Target, the Ig-like C2-type domain of human cell adhesion molecule 2: PSVKIIPSTPFPQEGQPLILTCESKGKPLPEPVLWTKDGGELPDPDRMVVSGRELNILFLNKTDNGTYRCEATNTIGQSSAEYVLI

Starting design, a 91-residue minibinder: LLSKRLLRKLVRRALARLRDVGLDPEKAVFERIEFKGNVDIYEVYDVEYTVDGVEYDAVIWADPKNLIATVYLFIGGITYQIRLTYSASEN

Modelled complex:
């Protein structure tokens, strides 16, 4: 199934929370999904918390700009989506 | 609430901003437009459309006070974010 990333606000701001949600149009995704930033592990695990299909960034830093990717795998294959935070 | 006519225009305008993806905004055929509710100050809408028989989604977050619509387009696994302004007369 195809996946997409929807942010919790159209205007992310430094110091404010941001939630990125990994959604699909079909069947529910397995939880948790895999989240990466710029092709690697998420920084700061105390501040960037994965819960189910969500990546919860408790407060935004300037260094959080980059490409976030969610990846879901089921018995049929893998799907991924990307979102660029600026 | 925004009219379906305006919501379709916003998606077409957003598609026109994406030169890289090669989707002709005038070929978009809109299949479903649904108001999903309010989040904070925003009205949120789901839009389903096809271009040349291929299905796509958009999500629109409209700020009715400031007349700004943020259009998310999901194409090729990438979430594109396009910010547009609109006028009350377009609604």
């Amino acid at each position: 199934p195809s996946v997409k990333i929807i942010p919790s606000t159209p205007f992310p701001q430094e110091g404010q929370p941001l939630i990125l949600t990994c959604e699909s149009k079909g069947k529910p995704l397995p939880e948790p999904v895999l989240w990466t930033k710029d092709g690697g592990e998420l920084p700061d695990p105390d501040r960037m918390v994965v819960s189910g299909r969500e990546l919860n960034i408790l407060f935004l830093n300037k260094t959080d700009n980059g490409t976030y990717r969610c990846e879901a795998t089921n018995t049929i294959g893998q799907s991924s989506a990307e979102y660029v935070l600026i | 609430l925004l009219s379906k006519r305006l919501l379709r225009k916003l998606v077409r305008r957003a598609l026109a901003r994406l030169r890289d993806v090669g989707l002709d905004p005038e070929k978009a055929v809109f299949e479903r437009i649904e108001f999903k509710g309010n989040v904070d100050i925003y009205e949120v809408y789901d839009v389903e459309y096809t271009v040349d028989g291929v299905e796509y989604d958009a999500v629109i977050w409209a700020d009715p006070k400031n007349l700004i619509a943020t259009v998310y387009l999901f194409i090729g696994g990438i979430t594109y974010q396009i910010r547009l302004t609109y006028s009350a007369s377009e609604n």

The site on the target comprised strand residues V3 to P7 and S80 to Y83, the loop from S8 to F11, and loop residue K25. All structures and outcomes described here were computed, and none rests on a measured affinity.

In the starting design, binder residues Y42, W61, T70 and Y72 gathered around target P10, while binder R83 hydrogen-bonded to that proline's backbone. Binder F74 lay against target K4 and I6, and binder D57 formed salt bridges with target K4 and K25. Binder G77 and T79 made main-chain hydrogen bonds with target E82.

## Step 1: F74->H

Per the model, binding after F74->H moved sharply downward relative to the starting design. On binder strand 4, the phenylalanine had rested against target K4 and I6, whereas the variant could not be placed reliably. A smaller, more polar ring probably suited the hydrocarbon parts of those side chains poorly. F74 stayed.

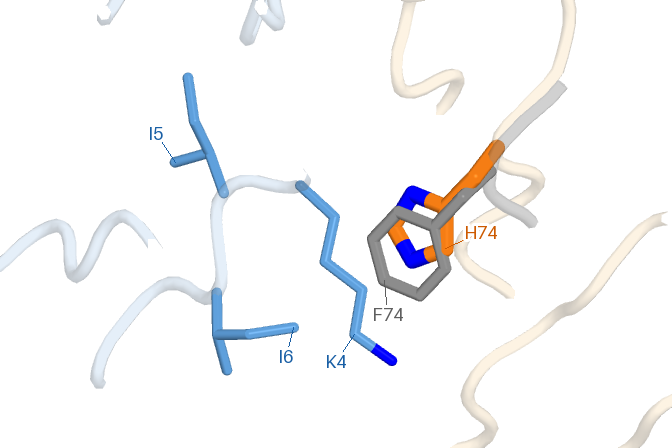
F74->H beside target K4, I5 and I6, with the old side chain in gray, the new one in orange and target residues in blue. Only one of the repeated predictions is pictured each time, with dashes for its possible hydrogen bonds; the description keeps to bonds found in a majority of the models.

## Step 2: Q81->F

The model's output for Q81->F was impaired binding to the target. Q81, on binder strand 5, had only grazed target P10 and Y83, and with phenylalanine the arrangement of the complex became uncertain. A rigid, bulky ring may not have fitted there, though such light contacts explained little. The substitution was dropped.

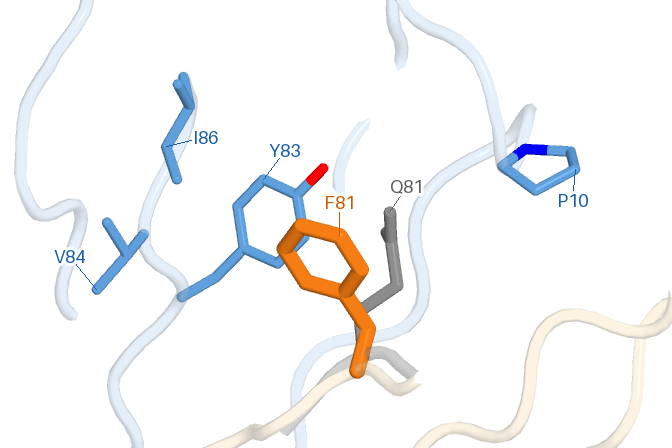
Q81->F with target P10, Y83, V84 and I86.

## Step 3: T70->W

Placed in the starting design, T70->W was predicted to be unfavorable to binding. The small threonine on binder strand 4 had sat against target P10, and the variant had no dependable binding mode. With other binder rings already surrounding that proline, there was plausibly no room for an indole. T70 was retained.

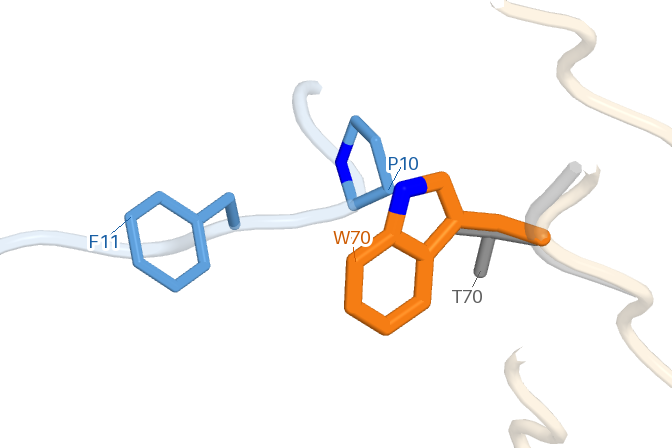
T70->W near target P10 and F11.

## Step 4: T79->Y

T79->Y seemed to diminish predicted affinity greatly. On binder strand 5, the threonine had hydrogen-bonded to the backbone of target I5 and E82, paired its own main chain with E82, and leaned on target Y83. No convincing complex emerged with tyrosine, whose hydroxyl probably reached too far to replace that of threonine. The starting design remained the best design so far.

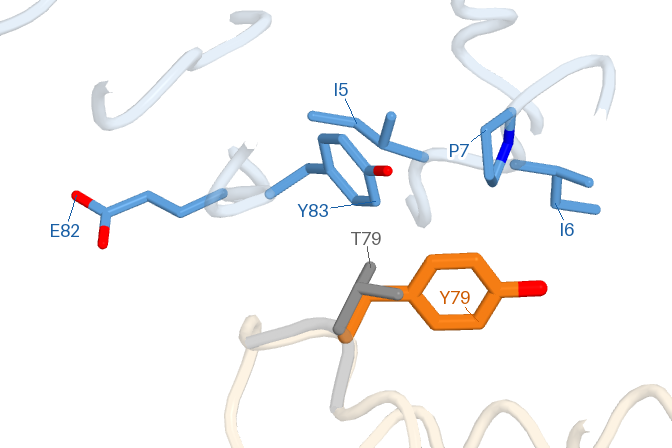
T79->Y laid onto the earlier design's pose, with target I5, I6, P7, E82 and Y83.

## Step 5: V59->R

Modelled binding moved upward after V59->R. The valine on binder strand 3 had hardly reached target I6, but arginine packed against it, suggesting that the longer hydrocarbon stem supplied useful contact. Elsewhere, binder T79 lost its side-chain hydrogen bond to the backbone of target E82. R59 was carried forward in the new best design so far.

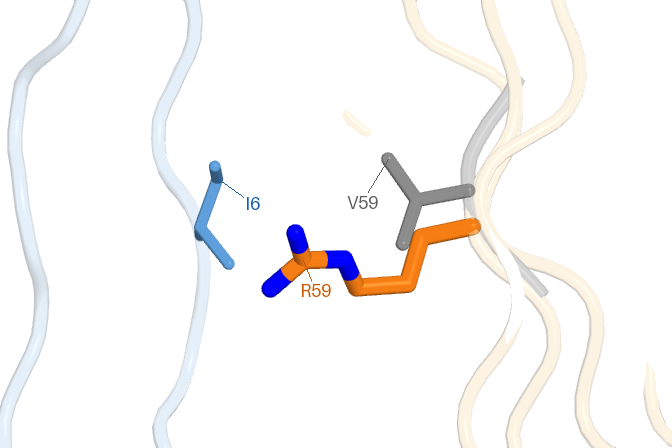
V59->R next to target I6.

## Step 6: Y42->V

For Y42->V, the model returned severely impaired binding. The tyrosine on binder strand 2 had been in contact with target P10, and with valine the binder's placement was unreliable. Aromatic faces pack well on proline rings, and valine was probably too short to do the same job. Y42 was kept.

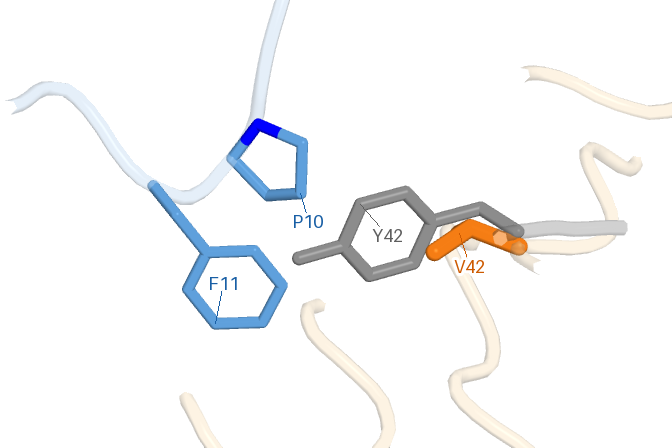
Y42->V with target P10 and F11.

## Step 7: T79->Y

When placed in the design carrying R59, T79->Y appeared strongly unfavorable to predicted binding. Binder T79 had still been bonded to the backbone of target I5 and E82 and packed against Y83. As in step 4, tyrosine left no trustworthy pose, so the apparent misfit held with either residue at binder position 59. It was not adopted.

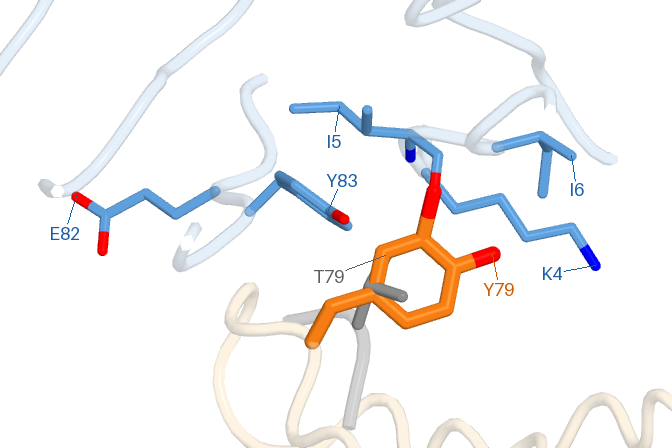
T79->Y among target K4, I5, I6, E82 and Y83.

## Step 8: Q81->N

Q81->N seemed to diminish computed affinity. The binder's glutamine had brushed target P10 and Y83, while asparagine, the same amide on a shorter stem, brushed only P10. Reach may have mattered, but this small change in contacts was a thin explanation. Q81 stayed.

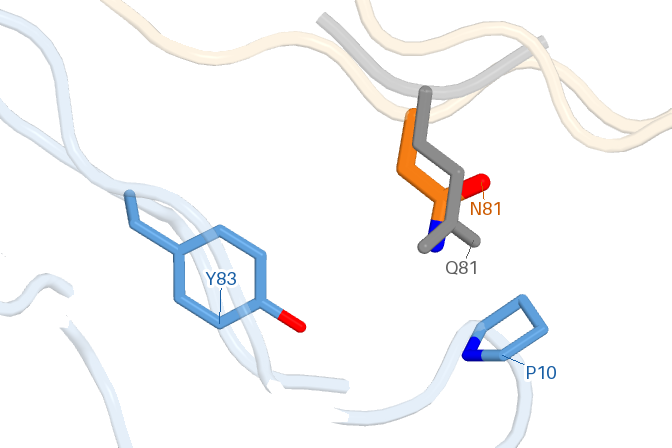
Q81->N with target P10 and Y83.

## Step 9: T79->M

Per the model, binding after T79->M fell far below that of the best design so far. Methionine lacks the hydroxyl with which binder T79 had bonded to the backbone of target I5, and the variant found no well-defined position. A flexible hydrophobic chain apparently could not replace a compact polar one beside target E82 and Y83, and it was discarded.

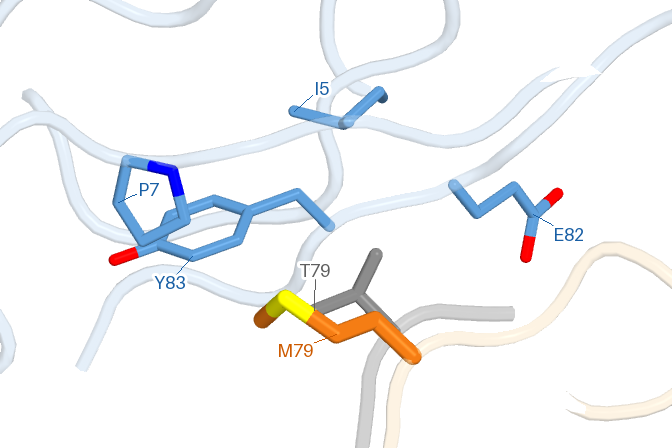
T79->M beside target I5, P7, E82 and Y83.

## Step 10: T79->H

The prediction for T79->H was greatly impaired binding. The threonine's contacts with target I5, E82 and Y83 gave way to an uncertain complex. Histidine can form hydrogen bonds, so polarity alone seemed insufficient. This binder position probably needed a donor on a short side chain, letting the main chains lie close. T79 remained.

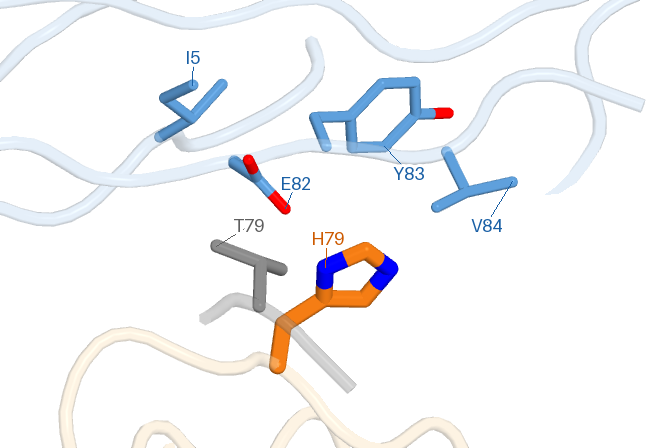
T79->H with target I5, E82, Y83 and V84.

## Step 11: F74->S

In the best design so far, F74->S was computed to be highly unfavorable to binding. Serine removed the binder ring that had covered target K4 and I6, and the model could not settle the variant on the target. Together with step 1, this pointed to a need for a large nonpolar surface. F74 was retained.

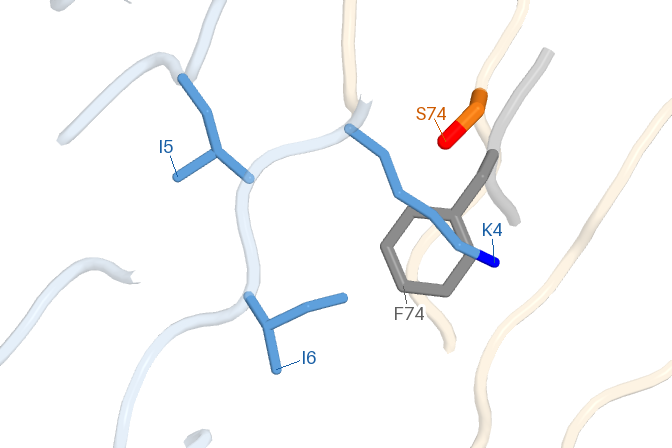
F74->S near target K4, I5 and I6.

## Step 12: R83->P

R83->P seemed to cut predicted affinity steeply. On binder strand 5, arginine had hydrogen-bonded to the backbone of target P10 and lain against F11. The variant yielded no reliable pose. Proline cannot donate a hydrogen bond and tends to disrupt strands, so either lost contact or a distorted binder could have been responsible. R83 stayed.

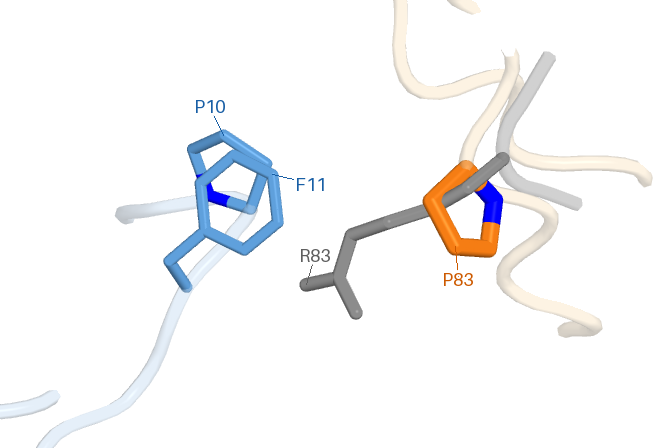
R83->P beside target P10 and F11.

## Step 13: Y72->V

Modelled binding after Y72->V moved neither clearly up nor down. The tyrosine on binder strand 4 had touched target P7 and hydrogen-bonded to the backbone of T9, whereas valine made no consistent contact. Binder Q81 also gained a hydrogen bond to the backbone of target P10 as binder R83 lost its own. The tyrosine may have contributed little on balance, or the rearrangement may have compensated. Valine was not carried forward.

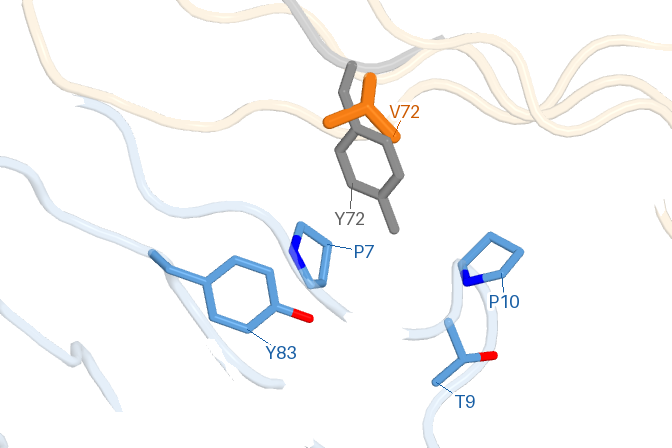
Y72->V with target P7, T9, P10 and Y83.

## Step 14: Y72->F

The model's output for Y72->F was improved binding. Without the hydroxyl, the binder ring gave up its bond to target T9 and packed against both P7 and P10, while binder Q81 gained a hydrogen bond to the P10 backbone. A purely nonpolar ring probably suited these prolines better, and step 13 had also suggested that the T9 bond was dispensable. F72 joined R59 in the best design so far.

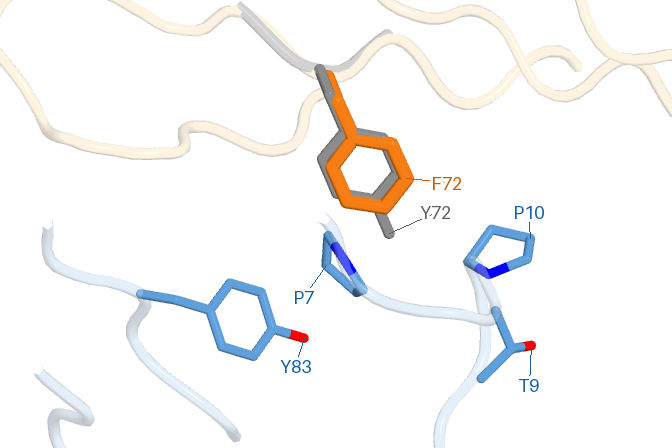
Y72->F among target P7, T9, P10 and Y83.

## Step 15: G77->L

Added to that design, G77->L appeared very unfavorable to predicted binding. This binder loop position kept its main-chain hydrogen bond with target E82, and binder I78 gained contact with E82, so the contacts did not explain the decline. The loop may have relied on backbone angles that glycine adopts more easily. G77 was kept.

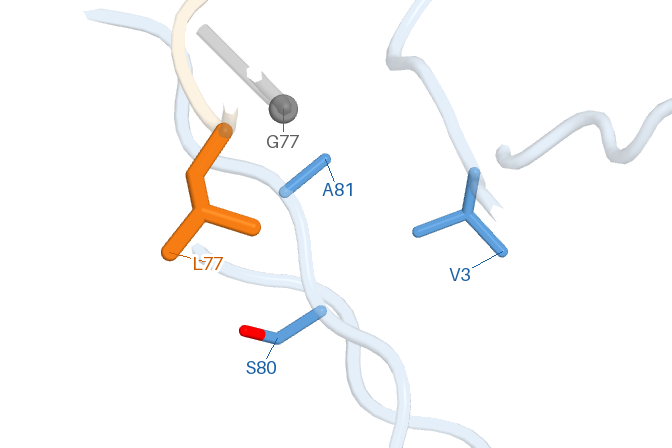
G77->L near target V3, S80 and A81.

## Step 16: W61->H

W61->H seemed to diminish modelled affinity by a wide margin. The tryptophan on binder strand 3 had spread across target S8, T9 and P10, and histidine left the binding mode unresolved. Its ring was probably too small or too polar to cover that stretch of loop. The substitution was set aside.

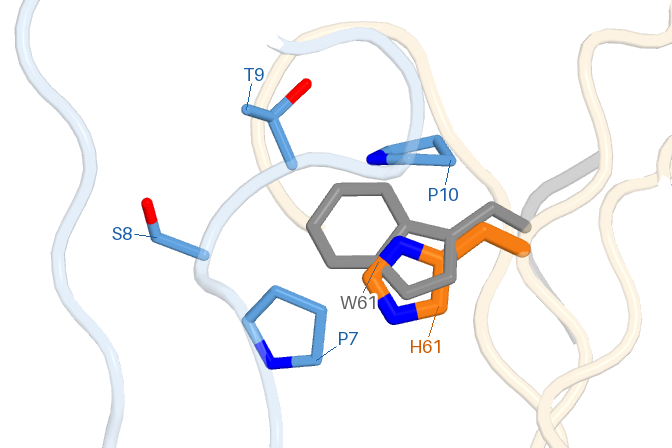
W61->H with target P7, S8, T9 and P10.

## Step 17: W61->F

Per the model, binding after W61->F rose above that of the best design so far. The binder's phenylalanine met target S8, T9 and P10 just as tryptophan had, so the contacts did not account for the gain. Given step 16, a ring that was compact yet still hydrophobic may have fitted most comfortably. F61 was carried forward with R59 and F72.

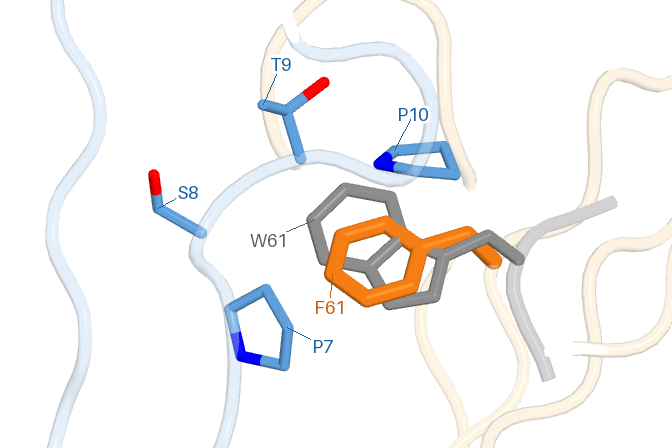
W61->F beside target P7, S8, T9 and P10.

## Step 18: D57->Y

For D57->Y, the model predicted heavily impaired binding. The aspartate on binder strand 3 had both packed against target K4 and formed a salt bridge with it, and tyrosine kept only the packing. Binder T79 regained its side-chain bond to the backbone of target E82, but this apparently could not offset the lost charge pair. D57 stayed.

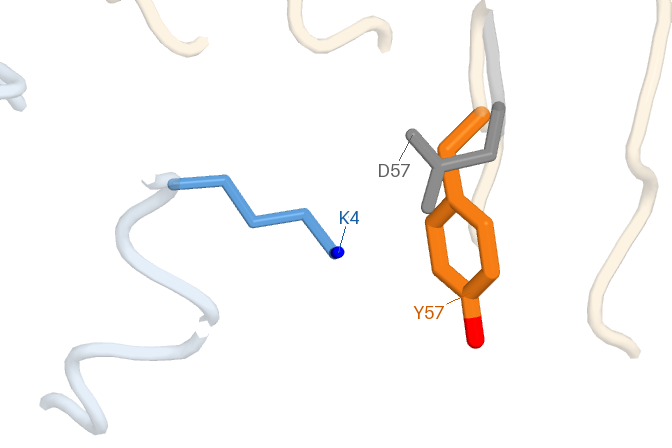
D57->Y next to target K4.

## The resulting design

The best design overall combined V59->R + Y72->F + W61->F: LLSKRLLRKLVRRALARLRDVGLDPEKAVFERIEFKGNVDIYEVYDVEYTVDGVEYDARIFADPKNLIATVFLFIGGITYQIRLTYSASEN

It was predicted to bind far better than the starting design, and its interface was modelled with confidence.

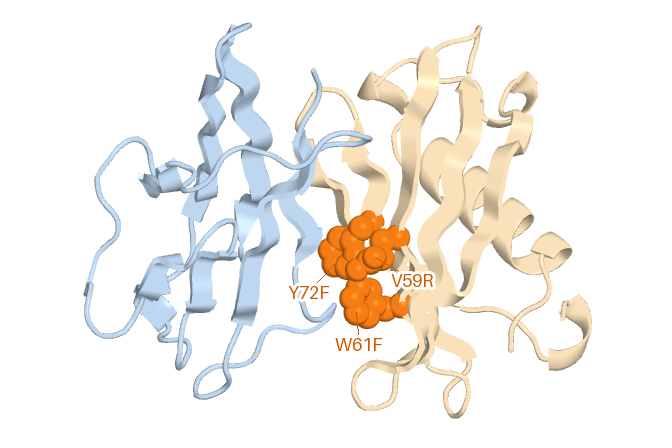
The whole final complex, with the target in pale blue, the binder in pale orange and the side chains changed by V59->R + Y72->F + W61->F as orange spheres.

## What this target wanted from a binder

The predictions favored aromatic cover for the target stretch from P7 to P10, supplied by binder Y42, F61 and F72, with the small T70 alongside. Phenylalanine was the best residue tried at binder positions 61 and 72, and also at 74, over target K4 and I6. Nearby, the predictions preferred a negative charge at binder position 57 for target K4 and the long arginine at 59 for target I6.

Along target I5 and E82, they favored compact residues that bonded to the backbone, namely binder G77 and T79. Binder Q81 and R83 provided long polar side chains that reached the backbone of target P10. Binder E48 and E55 formed salt bridges with target K25 in the final model, though neither position was varied.

The binder changes to avoid, according to the predictions, were added bulk at 70, 77, 79 and 81, a shorter side chain at 42 or 81, smaller polar residues at 61 or 74, proline at 83, and loss of the acid at 57.